Antibody replacements against a Streptomyces fibronectin type-III domain-containing protein

Our target was a fibronectin type-III domain-containing protein from Streptomyces.

The target sequence, possibly a single domain: MGSGVRTLRIAAVSAGLALTLGATAAPATAHTQRSTATTPARTAAAPAPTGLAYTYDAAGQTVTVTWNPQDPADTLTRNYRPGLCGPTPQDPCFIAPHVILGTSYSFKKAPGTAPAYIKIYAETATHTLTGSQTLTVTV

The starting antibody Fv: VH: QVQLQQWGAGLLKPSETLSLTCAVYGGSVSNQFWSWIRQPPGKGLEWIGEIYDSVSTAYNPSLKSRVTMSVDTSKNQFSLKVSSVTAADTAVYFCARRSYDTFAMDVWGKGTTVTVSS VL: QSVLTQPPSASGTPGQRVSISCSGSSSNIGAFPVWWYQQLPGTAPKLLIFDNNKRPSGVPDRFSGSKSGTSASLAISGLRSEDEADYYCAAFDLSRIAIVFGTGTKVTVL

Predicted structure:
């Protein structure tokens, strides 16, 4: 499990993380934009994370998942959590117990093993989770 | 520092619903992963599942259709229900916290013995 | 059927070293950290080892863990009578999307 997650006191093994400092919190400038493209959901849910992709480091047998940065207009997302889903992409996900402040997440995967199905959840201050589309990881 | 106290009915008939509650002391039930584990007499440990707040759960596939977990933030408690019990559900049931630091169940309740008879 | 296999028993005399194996697969131990739990008779399990080889505060350094490939091992050096307990390995299993426990090993101090 990755080190560098803000809430962890003792880092679990492996995986470098990009640390996103509090400077990524956008000021309230989103209140001046009346975009026709975005209306807050009725449930005050964060937007789903987008742009999921992965890379694989064969020497370390490490998958790194990345996603798009938080839109400056998104005032709801506070952090992210990874979900490991399966055995089908539609099945429930095991949500890892750490908080991601950046836009990457890494885990070990041996080549030739069954696909992994990954979601990234945006989490609000009220702990509402909004999941991405499912990323299929085959190595 | 976190301590768990658990309770529930210990004797059930087949087809009844097992219902167990775990109260959290020295911490909040919110923003934490809570697990249930059981152990049949003389046998090993079996993970039942876990819950994060009121909206996210993961259940062991071997039990999935019969298990429901919930969190009650007003009472600082979380709960397990297992429907349609049989003798195979006879076990000691433990509640536990799954830690952000170790990713393990690092705080455990003392267990509740549940017997399913006929 | 158990996903993680341990020997059913192990024994030693006081002061000796006892090792317990845990055999898994690429979907669990091969990919994810291993935990070890000690269960004294009549009690709840206690976390003994996390992240393959790390000890929580309060666990003596005579308990050590290791992992190689899809197998893990717990070693107890300087065996004491209070170490008589059941020991379980555990890991997340990606193919089941579940935490899985080993079959358990009863350690007896002779």
């Amino acid at each position: 499990m990755g080190s560098g997650v803000r809430t962890l006191r003792i880092a679990a093994v492996s995986a470098g993380l990009a640390l996103t400092l509090g400077a990524t919190a956008a000021p309230a400038t989103a209140h001046t934009q009346r975009s026709t493209a975005t209306t807050p959901a009725r449930t005050a849910a964060a937007p789903a994370p987008t742009g999921l992709a992965y890379t694989y480091d064969a020497a370390g047998q490490t998958v790194t998942v990345t996603w798009n940065p938080q839109d400056p207009a998104d005032t709801l997302t506070r952090n992210y959590r990874p979900g490991l889903c399966g055995p089908t992409p539609q099945d429930p996900c095991f949500i890892a117990p750490h908080v991601i402040l950046g836009t990457s997440y890494s885990f070990k995967k041996a080549p030739g093993t069954a696909p992994a199905y990954i979601k990234i959840y945006a989490e609000t201050a009220t702990h509402t989770l909004t999941g991405s589309q499912t990323l299929t990881v085959t190595v | 520092q976190v301590q768990l106290q658990q309770w529930g009915a210990g004797l059930l008939k087949p087809s009844e619903t097992l219902s167990l509650t775990c109260a959290v002391y020295g911490g909040s039930v919110s923003n934490q992963f809570w697990s249930w584990i059981r152990q049949p007499p003389g046998k090993g440990l079996e993970w039942i599942g876990e819950i994060y707040d009121s909206v996210s759960t993961a259940y062991n596939p071997s039990l999935k259709s019969r298990v429901t977990m919930s969190v009650d933030t007003s009472k600082n408690q979380f709960s397990l229900k297992v429907s349609s019990v049989t003798a195979a559900d006879t076990a000691v049931y433990f509640c536990a916290r799954r830690s952000y630091d170790t990713f393990a169940m690092d705080v455990w309740g003392k267990g509740t013995t549940v017997t399913v008879s006929s | 059927q158990s996903v993680l296999t341990q020997p059913p028993s192990a024994s030693g005399t006081p002061g000796q070293r006892v090792s317990i194996s845990c055999s898994g697969s690429s979907s669990n131990i091969g990919a994810f950290p291993v935990w070890w739990y000690q269960q004294l008779p009549g009690t709840a399990p206690k976390l003994l080892i996390f992240d393959n080889n790390k000890r929580p505060s309060g666990v003596p350094d005579r308990f050590s863990g290791s992992k190689s490939g899809t197998s893990a091992s717990l070693a107890i050096s300087g065996l004491r009578s209070e170490d008589e307990a059941d020991y379980y390995c555990a890991a997340f299993d990606l193919s089941r999307i579940a935490i899985v426990f080993g079959t358990g090993t009863k350690v007896t101090v002779l």

Every outcome here was a prediction drawn from a modelled interface, with neither structures nor binding measured.

The first mutant had arginine in place of VL Ser26 and proline in place of VL Ile97, numbering each chain sequentially. Ser26 had no stable partner, while Ile97 rested against the target's Leu84 and Cys85. It came out behind the starting design in the prediction and could not be placed reliably on the target. Proline may have spoiled a hydrophobic contact or bent the loop, but neither replacement was tested alone.

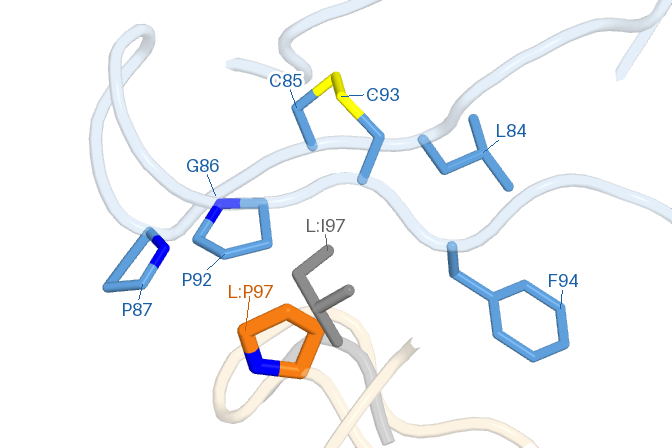
Proline (orange) in place of VL Ile97 (gray), overlaid on the earlier pose, with target residues including Leu84, Cys85 and Phe94 in blue. Here and below, any dashes link polar atoms that lie close in one sampled model; the text follows the consensus of the predictions, so the two can differ.

Next came arginine in place of VL Phe32, whose ring lay against the target's Leu84. Predicted affinity was lower. The model found no convincing binding arrangement, perhaps because a charged side chain made a poor neighbour for leucine.

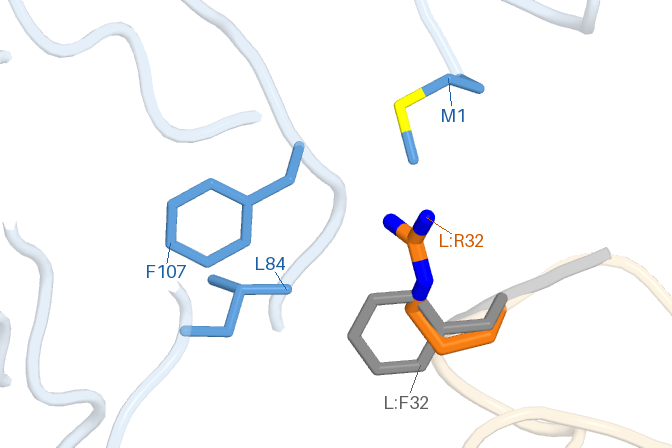
Arginine in place of VL Phe32 on the earlier pose, with target Met1, Leu84 and Phe107.

Over in VH, one mutant combined threonine in place of Tyr52 with glutamate in place of Arg98. Tyr52 had grazed the target's His127, and Arg98 had leaned on its Phe94. The prediction was about level, so the starting design stayed. Neither new residue held a contact, and the antibody shifted, parting VL Phe32 from Leu84. The contacts did not explain why those losses cost so little.

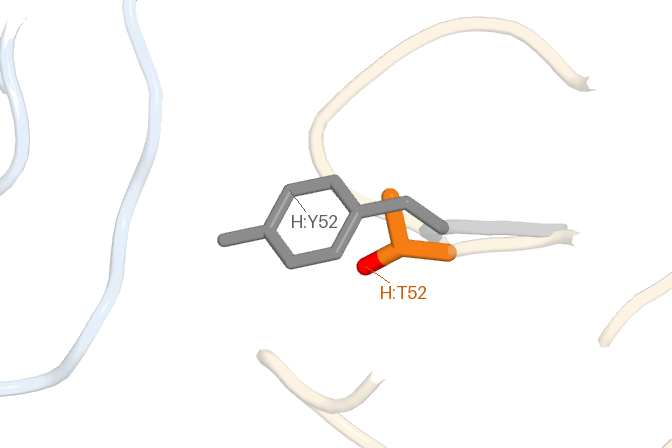
Threonine in place of VH Tyr52 on the new pose, with no target residue near enough to draw.

Another pair put histidine in place of VH Asn31, which sat against the target's His127, and tyrosine in place of VL Phe32, which met its Leu84. Predicted affinity was essentially unchanged, and the pair was not kept. In a shifted pose, His31 only brushed target Thr126, His127 and Thr128, and Tyr32 had no lasting contact. The ring's contact with Leu84 was apparently dispensable.

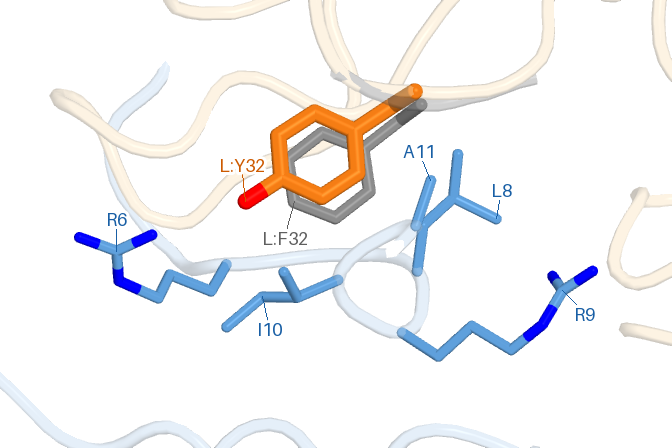
Tyrosine in place of VL Phe32 on the new pose, with target residues including Arg6, Leu8 and Arg9.

The third VH loop then received arginine in place of both Asp101 and Phe103. The aspartate had skimmed the target's Thr7 and Leu8, and the phenylalanine had covered its Pro97. This was a poorer predicted binder, with no trustworthy pose. Losing the ring against proline, or crowding positive charge into one loop, could have been responsible.

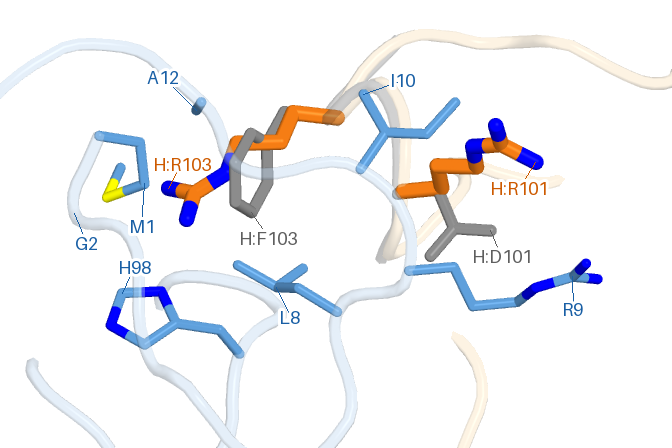
Arginines in place of VH Asp101 and Phe103 on the earlier pose, with target residues including Leu8, Arg9 and His98.

Tyrosine in place of VL Pro33 changed a residue with no regular target contact. The mutant roughly tied with the starting design in the prediction and was set aside. Tyrosine found no partner either, but as the antibody moved, VH Val55 met target Leu129 and VL Phe32 left target Leu84. One hydrophobic contact may have paid for the other.

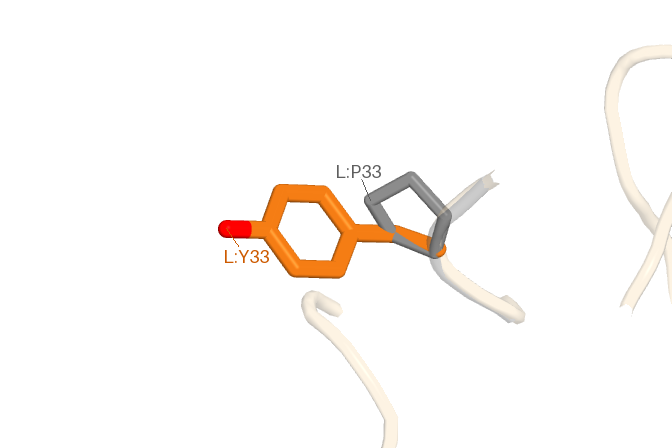
Tyrosine in place of VL Pro33 on the new pose, with no target residue within drawing range.

What about glutamate in place of VH Tyr52, the ring that lightly touched the target's His127? It came out behind in the prediction, and its placement was uncertain. Since threonine had been tolerated here, albeit in a pair, the likelier trouble was the negative charge, possibly repelled by the target's nearby Glu123.

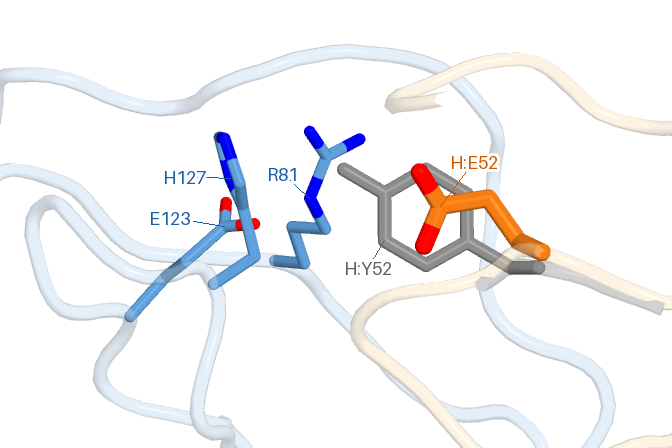
Glutamate in place of VH Tyr52 on the earlier pose, with target Arg81, Glu123 and His127.

The next mutant carried phenylalanine in place of VL Asp51, which had no consistent contact with the target. Its predicted affinity was lower. No dependable pose emerged, so we could only guess that the bulky ring disturbed the loop.

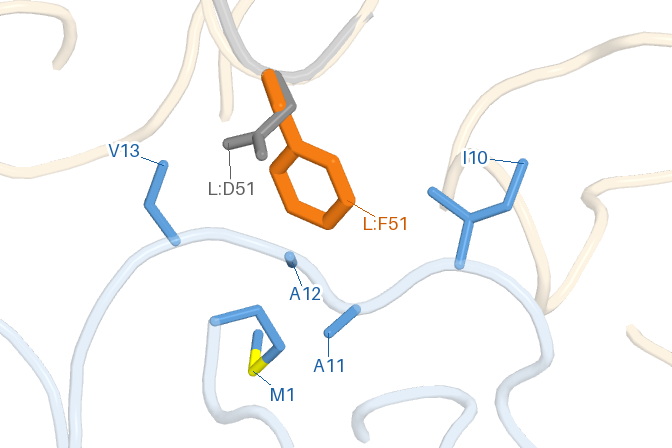
Phenylalanine in place of VL Asp51 on the earlier pose, with target residues including Ile10, Ala11 and Val13.

Methionine in place of that same unengaged VL Asp51 offered a more flexible side chain. It made a poorer predicted binder than the starting design, again without a reliable pose. Together, the two hydrophobic replacements suggested that aspartate's small size or charge mattered, though no contact showed why.

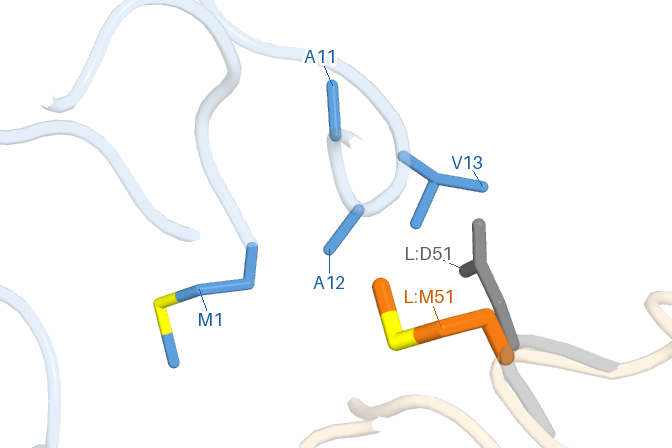
Methionine in place of VL Asp51 on the earlier pose, with target Met1, Ala11, Ala12 and Val13.

Then came glutamate in place of VL Ala31, which just reached the target's Lys108. This mutant came out ahead in the prediction and became the best design so far. The pose moved, VL Phe32 lost target Leu84, and Glu31 itself made no steady contact. Longer-range attraction to the lysine was plausible, but the contacts did not account for the gain.

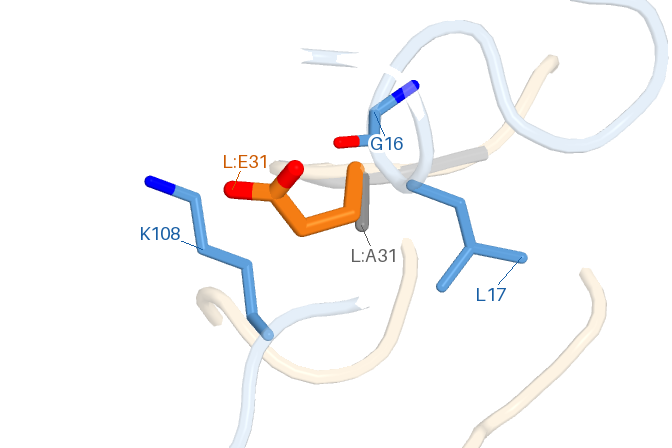
Glutamate in place of VL Ala31 on the new pose, with target Gly16, Leu17 and Lys108.

On that background, arginine went in place of VH Tyr100, which had pressed against the target's Arg81 and His127. Predicted affinity was much higher, and the replacement was carried forward. The antibody resettled, with Arg100 both lying against His127 and hydrogen bonding to it. That bond probably helped, as might a positive charge near the target's Glu123.

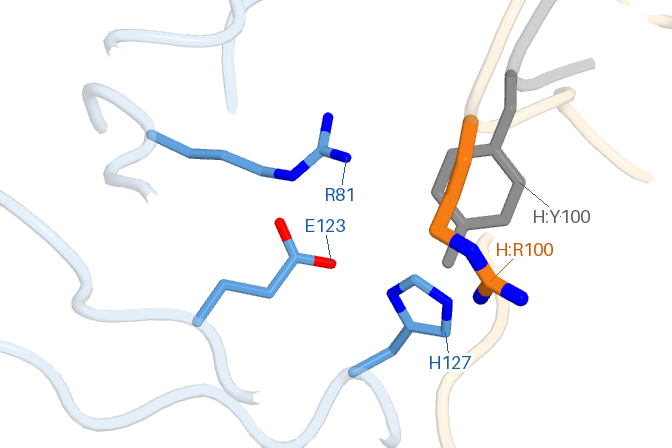
Arginine in place of VH Tyr100, with target Arg81, Glu123 and His127.

The following mutant added tyrosine in place of VL Phe32, by then only grazing the target's His98, and leucine in place of VL Arg96, which had no settled contact. It was a better predicted binder than the best design so far, and both replacements were kept. With another shift in pose, Tyr32 brushed target Tyr105 and Phe107, while Leu96 remained unengaged. Such faint contacts explained little, and neither replacement could take the credit alone.

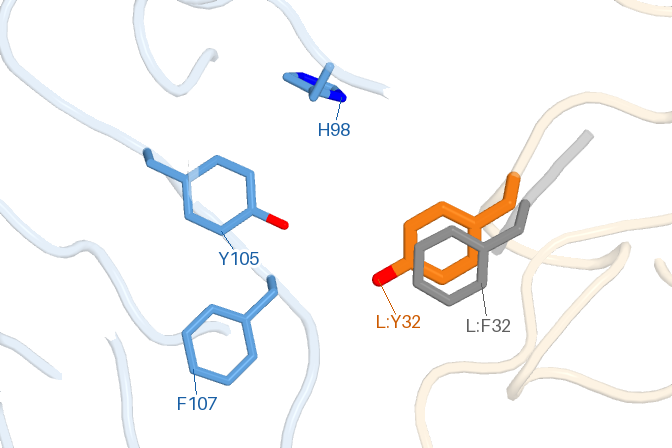
Tyrosine in place of VL Phe32, with target His98, Tyr105 and Phe107.

Tryptophan in place of VL Glu31 altered a residue that had come to rest against the target's Lys108. The mutant fell behind in the prediction, so glutamate stayed. Tryptophan lay against both Phe107 and Lys108, yet the extra packing seemingly could not make up for losing a charge complementary to the lysine. That reading also fitted glutamate's earlier advantage over alanine.

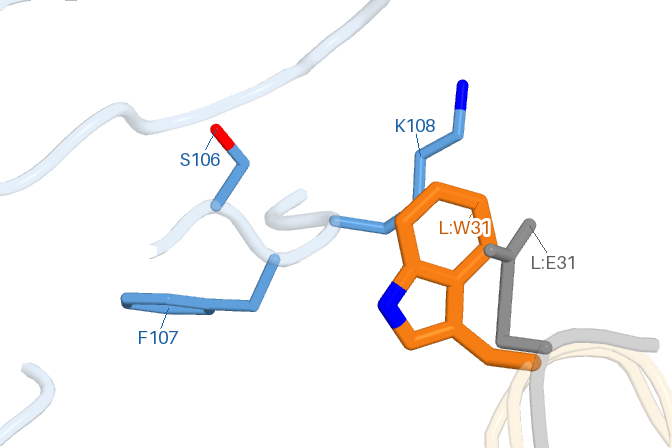
Tryptophan in place of VL Glu31, with target Ser106, Phe107 and Lys108.

Another mutant had histidine in place of VL Ile99, which nestled against the target's Phe94. Predicted affinity hardly moved, and isoleucine was retained. The pose shifted and histidine made no persistent contact. Perhaps the other antibody residues around Phe94 were enough to hold it.

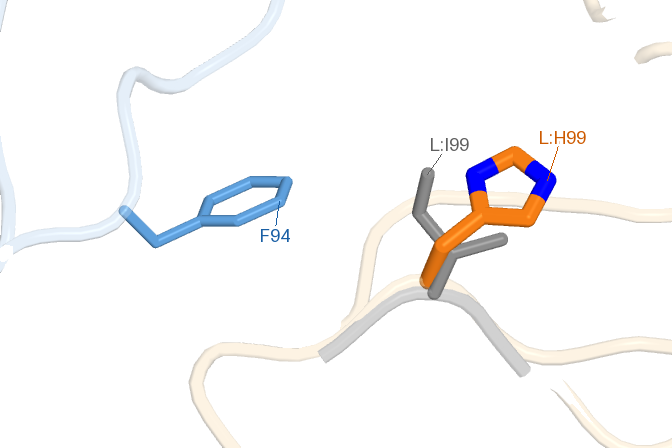
Histidine in place of VL Ile99, with target Phe94.

Glutamine in place of VH Phe103 removed a ring that lay across the target's Pro97 and His98. This mutant came out about even with the best design so far in the prediction and was not adopted. Glutamine kept the Pro97 contact. Elsewhere, VH Phe33 met target Arg81 and VH Arg100 formed a salt bridge with target Glu123, but VH Arg98 approached the like charge of Arg81 and VH Glu50 lost target Phe94. The gains and losses may have cancelled.

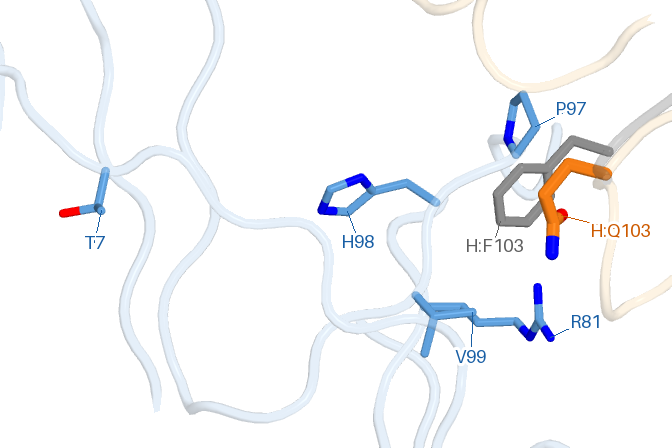
Glutamine in place of VH Phe103, with target residues including Arg81, Pro97 and His98.

The best design overall thus carried VH Arg100 together with VL Glu31, Tyr32 and Leu96. It was a far better predicted binder than the starting design, with a confidently modelled interface.

Its sequence: VH: QVQLQQWGAGLLKPSETLSLTCAVYGGSVSNQFWSWIRQPPGKGLEWIGEIYDSVSTAYNPSLKSRVTMSVDTSKNQFSLKVSSVTAADTAVYFCARRSRDTFAMDVWGKGTTVTVSS VL: QSVLTQPPSASGTPGQRVSISCSGSSSNIGEYPVWWYQQLPGTAPKLLIFDNNKRPSGVPDRFSGSKSGTSASLAISGLRSEDEADYYCAAFDLSLIAIVFGTGTKVTVL

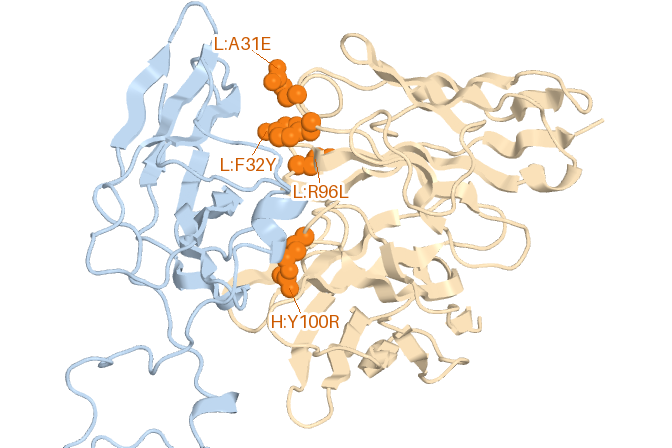
The whole final complex, with the target pale blue, the antibody pale orange and the side chains that differ from the start as orange spheres.

So what did this target want from a binder? The predictions favored hydrophobic and aromatic cover for its Leu84, Phe94, Ile95 and Pro97. VL Phe92, Leu94 and Ile97 gathered on Leu84, while Phe94 was surrounded by VL Phe92, Ile97 and Ile99 and by VH Trp47, Glu50, Ala58 and Arg98. VH Phe33 met Ile95, and VH Phe103 met Pro97. Many of these positions were never varied, and VL 99 and VH 103 each tolerated a polar replacement.

Around that patch, VH Asn31, Tyr52, Ser56 and Arg98 made modelled hydrogen bonds to the target's backbone. The clearest predicted preferences were for arginine at VH 100, hydrogen bonding to or lying against target His127, and glutamate at VL 31, beside target Lys108. VL Tyr32 and Leu96 were favored as a pair.

The predictions argued against arginine at VL 32, glutamate at VH 52, tryptophan at VL 31 and large hydrophobic residues at VL 51. They also disfavored proline at VL 97 combined with arginine at VL 26, and arginines together at VH 101 and 103. On the whole, they favored keeping the hydrophobic patch covered and matching the target's charges around it.